The target is a chemoreceptor zinc-binding domain-containing protein from Pseudomonadota, or possibly one domain of it: MDFDAAIAAHADWKVNFRIALATHSTVDAQRACSDKICVLGHWLHGEARSKLAGDKTYLQCVEAHRDFHEAAGEVAGAINRRDFQRAADMIDVGSKFHDASMRVAVAVRRLKTLAPA

The starting binder is a 122-residue nanobody: AVQLQASGGGFVQPGGSLRLSCAASGFTDSIYGMGWFRQAPGKEREFVSYILISDGSTYYEDSVKGRFTISRDNSKNTVYLQMNSLRAEDTATYYCAARTGKLFIKGTKIYWGQGTQVTVSS

Folding the sequences together gives this model.
Amino acid sequence: MDFDAAIAAHADWKVNFRIALATHSTVDAQRACSDKICVLGHWLHGEARSKLAGDKTYLQCVEAHRDFHEAAGEVAGAINRRDFQRAADMIDVGSKFHDASMRVAVAVRRLKTLAPA
Amino acid sequence: AVQLQASGGGFVQPGGSLRLSCAASGFTDSIYGMGWFRQAPGKEREFVSYILISDGSTYYEDSVKGRFTISRDNSKNTVYLQMNSLRAEDTATYYCAARTGKLFIKGTKIYWGQGTQVTVSS
């Protein structure tokens, strides 16, 4: 598992939402809200589940990642309804999406130090 | 190796102008859009401007509209940001970004340059 690549990929979601807001583009809300499709999601629900079952750091990462994609799906929904001001607010500092994004980054960094394989 | 080489930053007085450039090289996939983001110390990286390669459509953050102009050189995979009427609040590291796919489609990836510093003395 490339933990640094996973952190970067999740950080790029905010950038992608900012571009979508600026260009008034629609986004794939179903894909945004799924915590099992991305590379990190595949690892968390596959190999990591069997190797790190019960580990507190692993469980925190699973929760933060699920919260992230739930919030991402809500942002995508707002964008697709063309509620762009609400979508912009939903990704700013203090939002559910921003908080979950920070928690994913922290949790993945902790997993990197404990189980870098 | 994919690279985005950003340049053109510097020190300028309020009301001055700078022109940033970003040259893309090493891309094997088609570039769908290019743009600029900026980050001031202690702040999040924020959107500045974006250009779609397919039709040349340009987009700007509200605070820079009328002052900044994004353009591209079709023959060189290079984008420019002309920054006029610069203000102290424009002080930041400016990062070039390139996207190799439609937004949120499988296989979409964003590439980042190293950044170039813009300092507007007050």
């Amino acid at each position: 598992m490339d933990f640094d690549a996973a952190i970067a990929a999740h950080a790029d979601w905010k950038v992608n939402f900012r571009i979508a807001l600026a260009t008034h583009s629609t986004v794939d809300a179903q894909r945004a809200c799924s915590d099992k499709i991305c590379v990190l999601g595949h690892w968390l629900h596959g190999e990591a589940r069997s190797k790190l079952a019960g580990d507190k750091t692993y469980l925190q990462c699973v929760e933060a990642h699920r919260d992230f994609h739930e919030a991402a799906g809500e942002v995508a929904g707002a964008i697709n309804r063309r509620d762009f001001q609400r979508a912009a607010d939903m990704i700013d500092v203090g939002s559910k999406f921003h908080d979950a994004s920070m928690r994913v980054a922290v949790a993945v960094r902790r997993l990197k130090t404990l189980a870098p394989a | 190796a994919v690279q985005l080489q950003a340049s053109g930053g510097g020190f300028v007085q309020p009301g001055g102008s700078l022109r940033l450039s970003c040259a893309a090289s090493g891309f094997t996939d088609s570039i769908y859009g290019m743009g600029w983001f900026r980050q001031a110390p202690g702040k999040e990286r924020e959107f500045v401007s974006y250009i779609l390669i397919s039709d040349g459509s340009t987009y700007y953050e509200d605070s820079v509209k009328g002052r900044f102009t994004i353009s591209r050189d079709n023959s060189k995979n290079t984008v420019y940001l002309q920054m006029n009427s610069l203000r102290a609040e424009d002080t930041a590291t400016y990062y070039c970004a390139a996207r190799t796919g439609k937004l949120f489609i499988k296989g979409t990836k964003i590439y980042w340059g190293q950044g170039t510093q813009v300092t507007v003395s007050s």

Numbering is sequential along each chain and follows no antibody scheme. The site centres on a target helix running from D12 to T23, with nearby V27 and R31. Binder framework residues F37, F47 and W112 and CDR2 residues Y50 and Y59 lie against this helix, and binder E44 forms a salt bridge with target K14. The CDR3 loop adds L103, F104 and I110.

All structures and outcomes here are computed, not measured. Each step makes substitutions in the incumbent, the best binder so far, and is judged against it.

## Step 1: R99F/I110S

In CDR3, R99 grazes target N16, while I110 rests on target D12, V15 and N16. Is R99F/I110S predicted to make the binder stick better?

Result: No, predicted binding worsens, and the starting design stays. The variant cannot be placed reliably on the target, and neither substitution can be blamed alone.

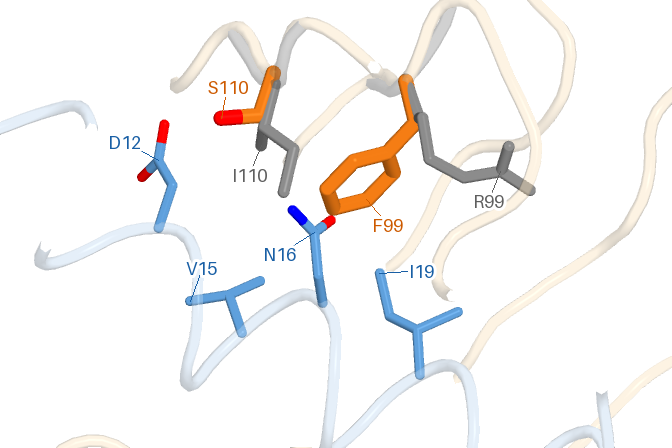
R99F/I110S is laid onto the earlier pose near target D12, V15, N16 and I19, with old side chains gray, new ones orange and target residues blue. In every panel, a dashed line is a polar contact in that particular model; the text goes by what most predictions agree on, which may be fewer bonds.

## Step 2: Y59I

Y59 in CDR2 lies against target A22 and T23. Does Y59I enhance modelled binding?

Result: No, modelled binding is diminished, so Y59 stays. No dependable pose emerges, but isoleucine plausibly lacks the ring's reach over these small residues.

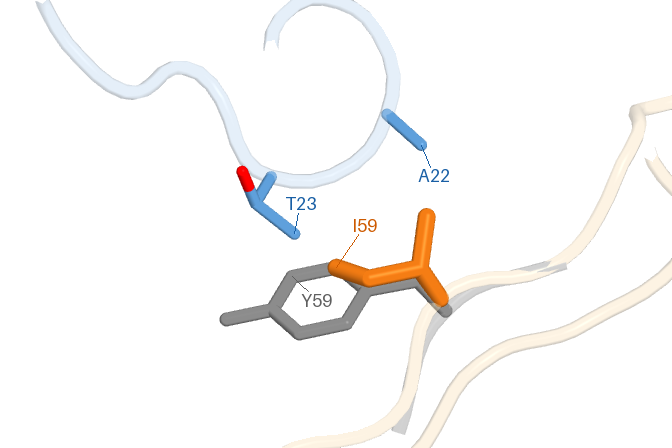
Y59I is overlaid on the earlier pose beside target A22 and T23.

## Step 3: F104N/K106R

In CDR3, F104 contacts target W13, N16, F17 and V27, and its backbone hydrogen-bonds to target R31, which binder K106 only brushes. Would F104N/K106R be expected to beat the incumbent?

Result: Most likely, yes, and both substitutions carry forward. N104 touches target V27 and hydrogen-bonds to target T26 and the D28 backbone, while R106 sits near the like-charged target R31. A small polar residue may suit this target loop, though the two effects cannot be separated.

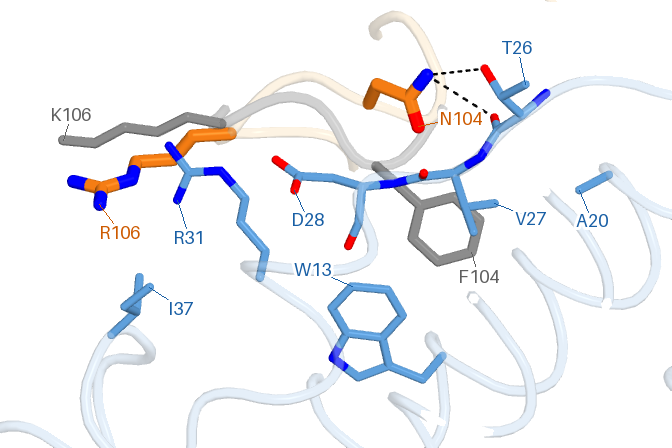
F104N/K106R is shown with target W13, T26, V27, D28 and R31.

## Step 4: L103I/I110S

In CDR3, L103 covers target N16, I19 and A20, and I110 covers target D12, V15 and N16. Should L103I/I110S go into affinity maturation?

Result: No, it is predicted to undermine binding badly and is dropped. The pose is uncertain. Reshaping one hydrophobic side chain and shrinking another may loosen the fit along the helix.

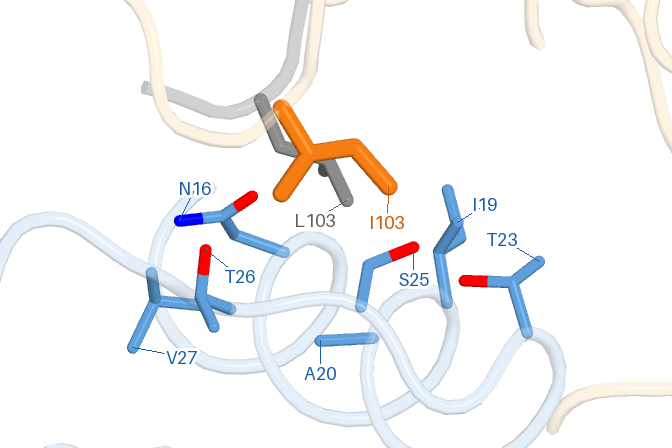
L103I is shown near target N16, I19, A20 and T23.

## Step 5: T108L/I110Q

CDR3 residue T108 skims target N16, beside I110 on target D12, V15 and N16. Is T108L/I110Q modelled as stronger or weaker than the incumbent?

Result: It is modelled as weaker and is not kept. It has no trustworthy pose, but polar glutamine may be a poor partner for target V15.

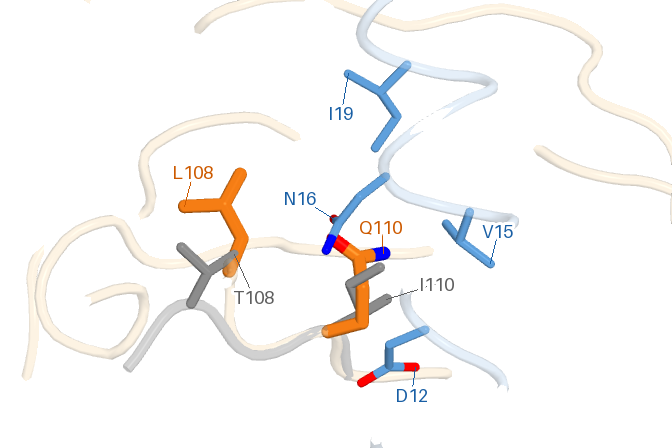
T108L/I110Q is overlaid on the earlier pose by target D12, V15, N16 and I19.

## Step 6: Y50H/T108F

Y50 in CDR2 leans on target I19, and T108 hardly reaches target N16. Does Y50H/T108F improve predicted binding?

Result: No, predicted binding declines, and the incumbent holds. H50 still meets target I19, and F108 now rests on target N16, so the contacts do not explain the loss.

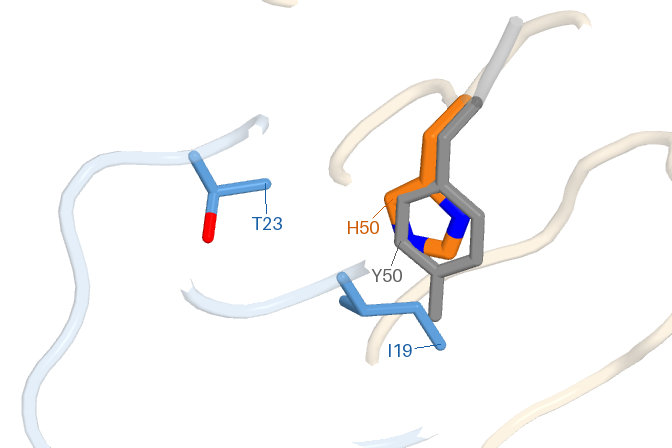
Y50H is shown beside target I19 and T23.

## Step 7: Y59F/I110Y

Y59 meets target A22 and T23, while I110 meets target D12, V15 and N16 at the helix's other end. Is computed binding enhanced by Y59F/I110Y?

Result: No, computed binding is greatly diminished, and the pair is discarded. With no reliable pose, crowding by the tyrosine at 110 and loss of the hydroxyl at 59 both remain possible causes.

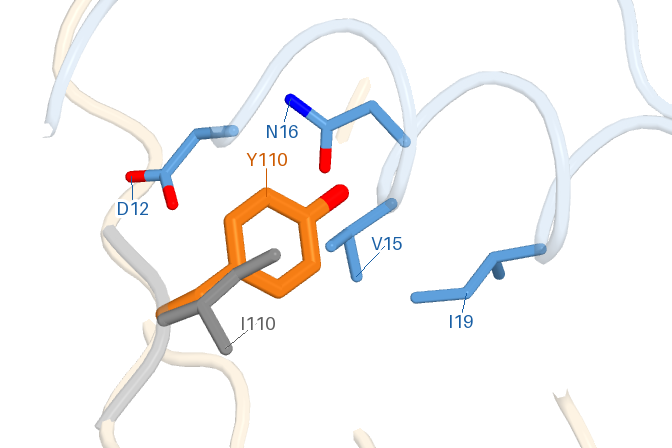
I110Y is laid onto the earlier pose near target D12, V15, N16 and I19.

## Step 8: Y59I/L103F

Y59 sits on target A22 and T23, and L103 on target N16, I19 and A20. If built, would Y59I/L103F be expected to outperform the incumbent?

Result: Probably not. It is predicted to fall far short, has no settled pose and is dropped. Y59I is already unfavorable alone in step 2, and the bulkier F103 may add to the cost.

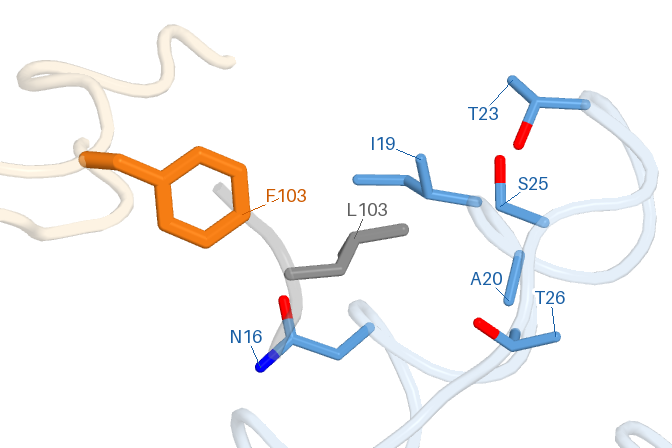
L103F is overlaid on the earlier pose near target N16, I19, A20 and T23.

## Step 9: N104V

N104 touches target V27 and hydrogen-bonds to target T26 and the D28 backbone. Does N104V belong in affinity maturation?

Result: Yes, it boosts predicted binding and joins the incumbent. V104 only grazes target T26 and D28, and L103 leaves target N16. However, binder I105 gains contact with target V27 and a backbone-to-backbone hydrogen bond with target D28, while the T108 backbone bonds to target N16. The benefit probably comes from CDR3 settling differently.

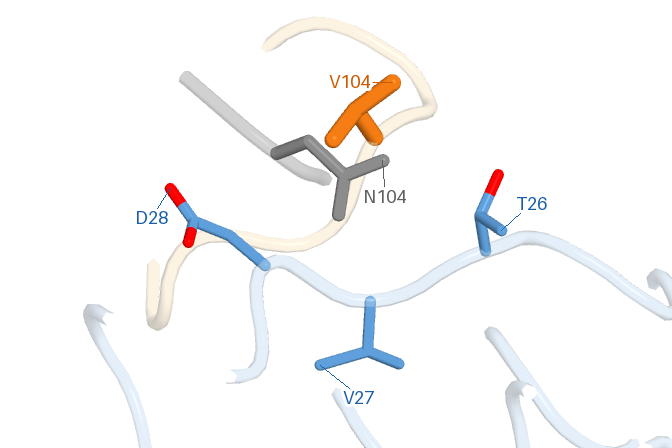
N104V is shown with target T26, V27 and D28.

## Step 10: K109A/I110S

K109 in CDR3 brushes target D12. I110 lies on target D12 and V15, with a backbone hydrogen bond to the former. Is K109A/I110S predicted to be stronger or weaker?

Result: It is predicted to be much weaker and is rejected. Its placement is uncertain. I110S recurs in losing pairs, which casts suspicion on serine without isolating it.

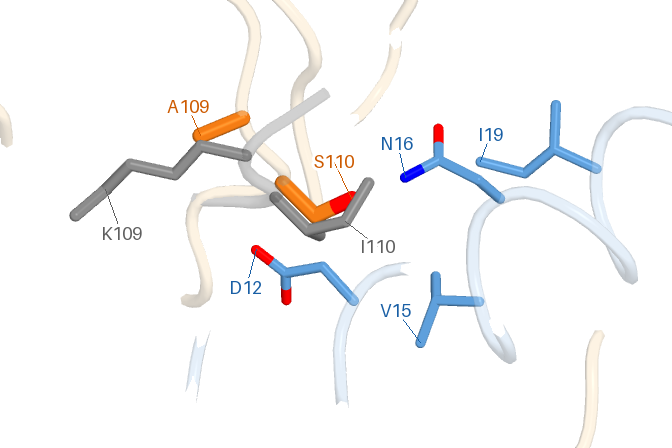
K109A/I110S is laid onto the earlier pose by target D12, V15, N16 and I19.

## Step 11: G107I

G107 in CDR3 has only glancing contact with target W13 and N16. Does G107I tighten modelled binding?

Result: No, modelled binding stays roughly level, so glycine remains. I107 nestles against target W13, N16, F17 and V27, and L103 gains target N16 and I19, but I105 loses target V27. Rearranging the loop may offset the added packing.

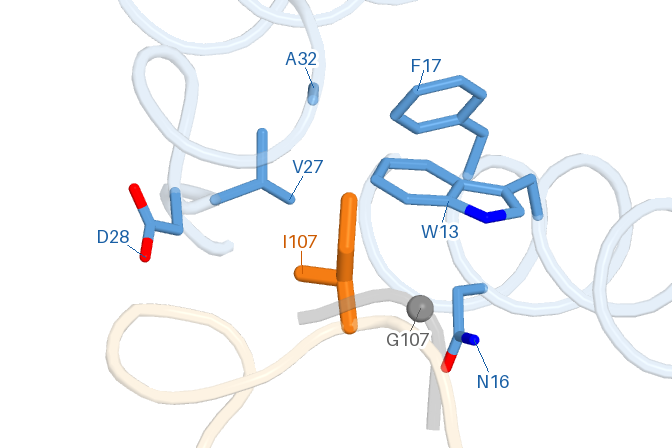
G107I is shown among target W13, N16, F17 and V27.

## Step 12: G107D

G107 again sits at the edge of target W13 and N16. Is predicted binding enhanced by G107D?

Result: No, predicted binding is essentially unaltered, and the incumbent stands. D107 makes no lasting target contact. T108 gains packing with target W13, and a W112 hydrogen bond to target D12 replaces the one from the I110 backbone. Position 107 appears tolerant.

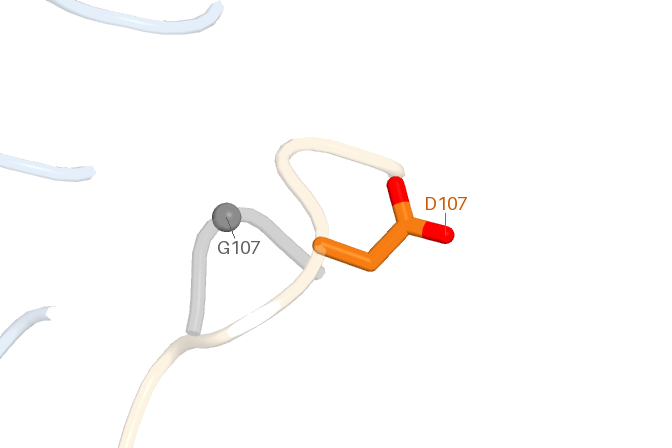
G107D is shown with the old binder laid onto the new pose and no target residue close enough to draw.

## Step 13: T108V

The T108 backbone hydrogen-bonds to target N16. Would T108V be expected to beat the incumbent?

Result: Probably not. It falls short in the prediction, so T108 stays. The backbone bond survives, leaving the loss unexplained by contacts. Since valine has nearly the same shape, threonine's hydroxyl may help through solvation or loop conformation.

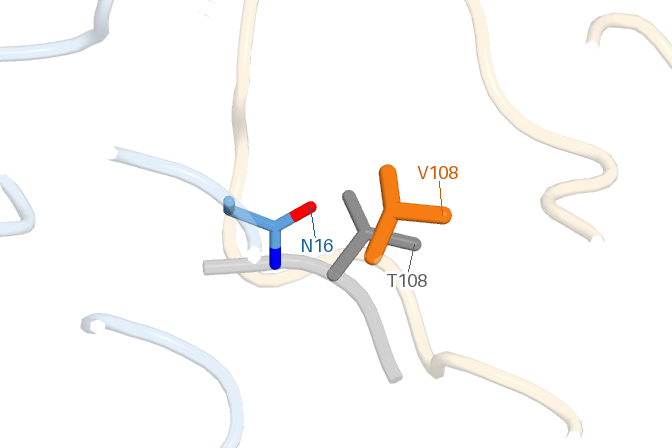
T108V is shown beside target N16.

## Step 14: R106A

R106 now lies against target D28 and forms a salt bridge with it. Its backbone hydrogen-bonds to target R31, whose positive charge is close to its own. Should R106A go forward?

Result: Yes, computed binding improves, giving a new incumbent. A106 tucks against target W13 and F17, with a backbone bond to target N16. V104 takes over the backbone pairing with target D28 from I105, which also leaves target V27. Nonpolar contact and relief of repulsion may outweigh the lost salt bridge.

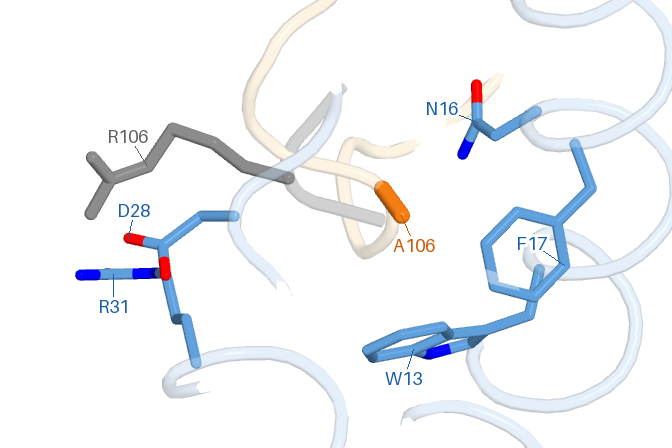
R106A is shown with target W13, N16, F17, D28 and R31.

## Step 15: V104W

V104 rests on target V27 and D28, pairing backbones with the latter. Is V104W a stronger or a weaker binder in the model?

Result: The model makes it weaker, and valine stays. W104 keeps the backbone bond but loses the packing, although binder E44 gains a hydrogen bond to target H98. The indole is probably too large to sit snugly here.

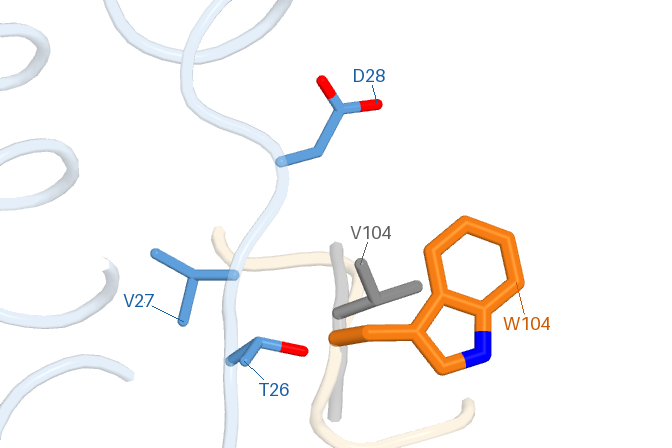
V104W is shown beside target T26, V27 and D28.

## Step 16: I105Y/A106M

I105 just reaches target R31. A106 contacts target W13 and F17, with a backbone bond to target N16. Is I105Y/A106M predicted to make the binder stick better?

Result: Yes, predicted binding improves, and both are adopted. Y105 lies against target W13 and R31, while M106 keeps the backbone bond and spans target W13, N16, F17 and V27. L103 shifts from target S25 to I19 and A20, W112 bonds to target D12, and V104 leaves target V27. Together the substitutions probably cover the aromatic patch more fully.

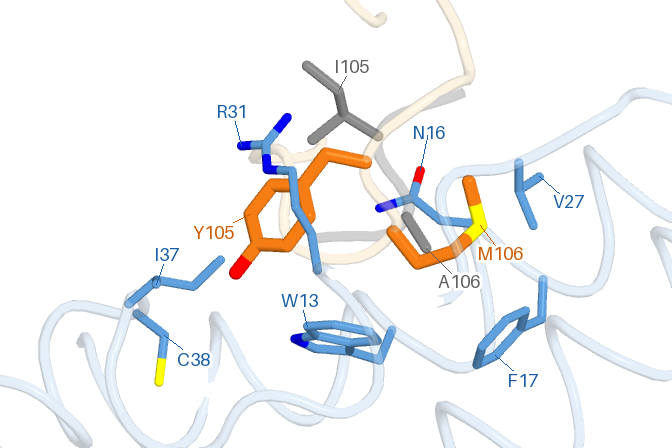
I105Y/A106M is shown among target W13, N16, F17, V27 and R31.

## Step 17: V104F

V104 now holds target D28 through a backbone-to-backbone hydrogen bond. Does V104F enhance computed binding?

Result: No, computed binding drops sharply, so V104 remains. F104 loses that bond and merely skims target V27 and R31. R99 loses a hydrogen bond to target N16, L103 leaves target I19, and Y105 leaves target W13. The ring seems to displace much of CDR3.

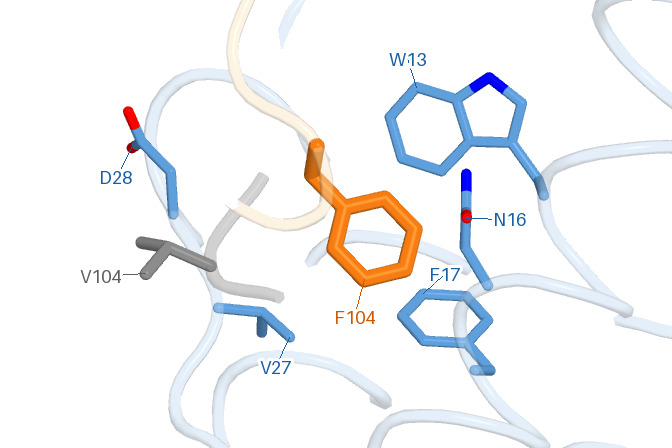
V104F is shown near target W13, N16, F17, V27 and D28, with the old binder laid onto the new pose.

## Step 18: Y50E/I110N

Y50 presses on target I19. I110 covers target D12, V15 and N16, its backbone bonding to D12. Would Y50E/I110N be expected to surpass the incumbent?

Result: Probably not. Predicted binding falls far short, and neither is kept. E50 scarcely meets target I19 and T23. N110 retains the backbone bond and hydrogen-bonds to target N16 but loses the packing, while R99 and W112 lose their bonds to the target. Polar groups appear to replace these hydrophobic contacts poorly.

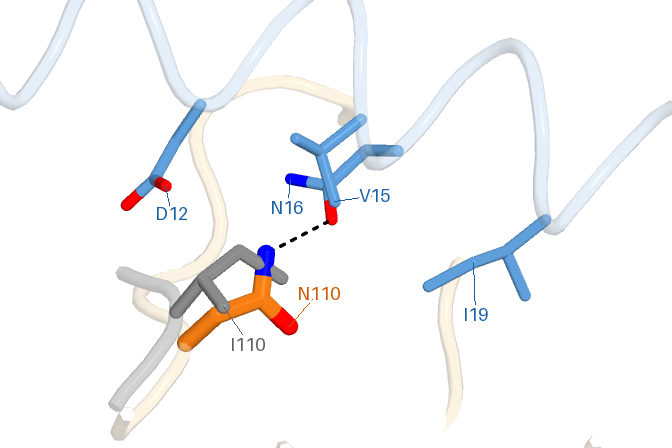
I110N is shown with target D12, V15, N16 and I19.

## Step 19: R99L/V104L

R99 hydrogen-bonds to target N16, and V104 pairs backbones with target D28. Should R99L/V104L enter affinity maturation?

Result: No, it is predicted to weaken binding severely and is dropped. L99 touches target I19. L104 occupies target W13, N16, F17 and V27, with backbone bonds to target N16 and R31. Y105 moves from target W13 and R31 to D28, and M106 loses target W13. Leucine 104 may compete with its neighbours for one patch, though losing R99 could also matter.

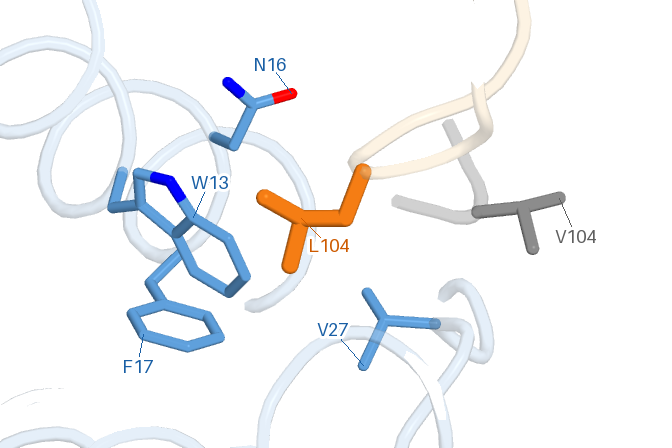
V104L is shown near target W13, N16, F17 and V27, with the old binder laid onto the new pose.

## What the predictions favor

The best design comes from step 16. It carries F104V/I105Y/K106M relative to the start, has a confidently modelled interface and is predicted to bind far better.

Its sequence is: AVQLQASGGGFVQPGGSLRLSCAASGFTDSIYGMGWFRQAPGKEREFVSYILISDGSTYYEDSVKGRFTISRDNSKNTVYLQMNSLRAEDTATYYCAARTGKLVYMGTKIYWGQGTQVTVSS

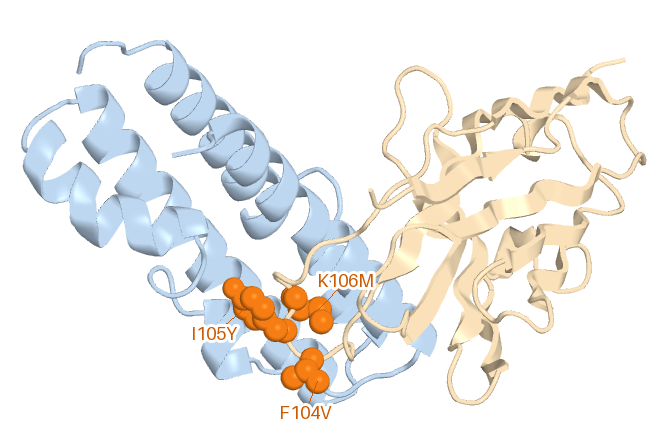
The whole final complex is shown with the target pale blue, the binder pale orange and the F104V/I105Y/K106M side chains as orange spheres.

Along the target helix, the predictions favor hydrophobic cover: binder I110 over target V15, Y50 and L103 over target I19, and Y59 over target A22 and T23. Every replacement at these binder positions belongs to a losing variant, although only Y59I is tested alone. Framework residues F37, F47 and W112 add packing and E44 pairs with target K14, but none of them is varied. Binder R99 and the T108 backbone hydrogen-bond to target N16, and threonine is preferred to valine at 108.

Around target W13, F17 and V27, the favored arrangement is a compact valine at binder 104 whose backbone pairs with target D28, an aromatic tyrosine at 105 and a flexible, nonpolar methionine at 106. Position 107 accepts quite different side chains without gain. The predictions argue against large rings at 104, arginine at 106 near target R31, and polar or bulky replacements for I110. They also suggest avoiding side chains that win contacts by pushing their CDR3 neighbours off the target.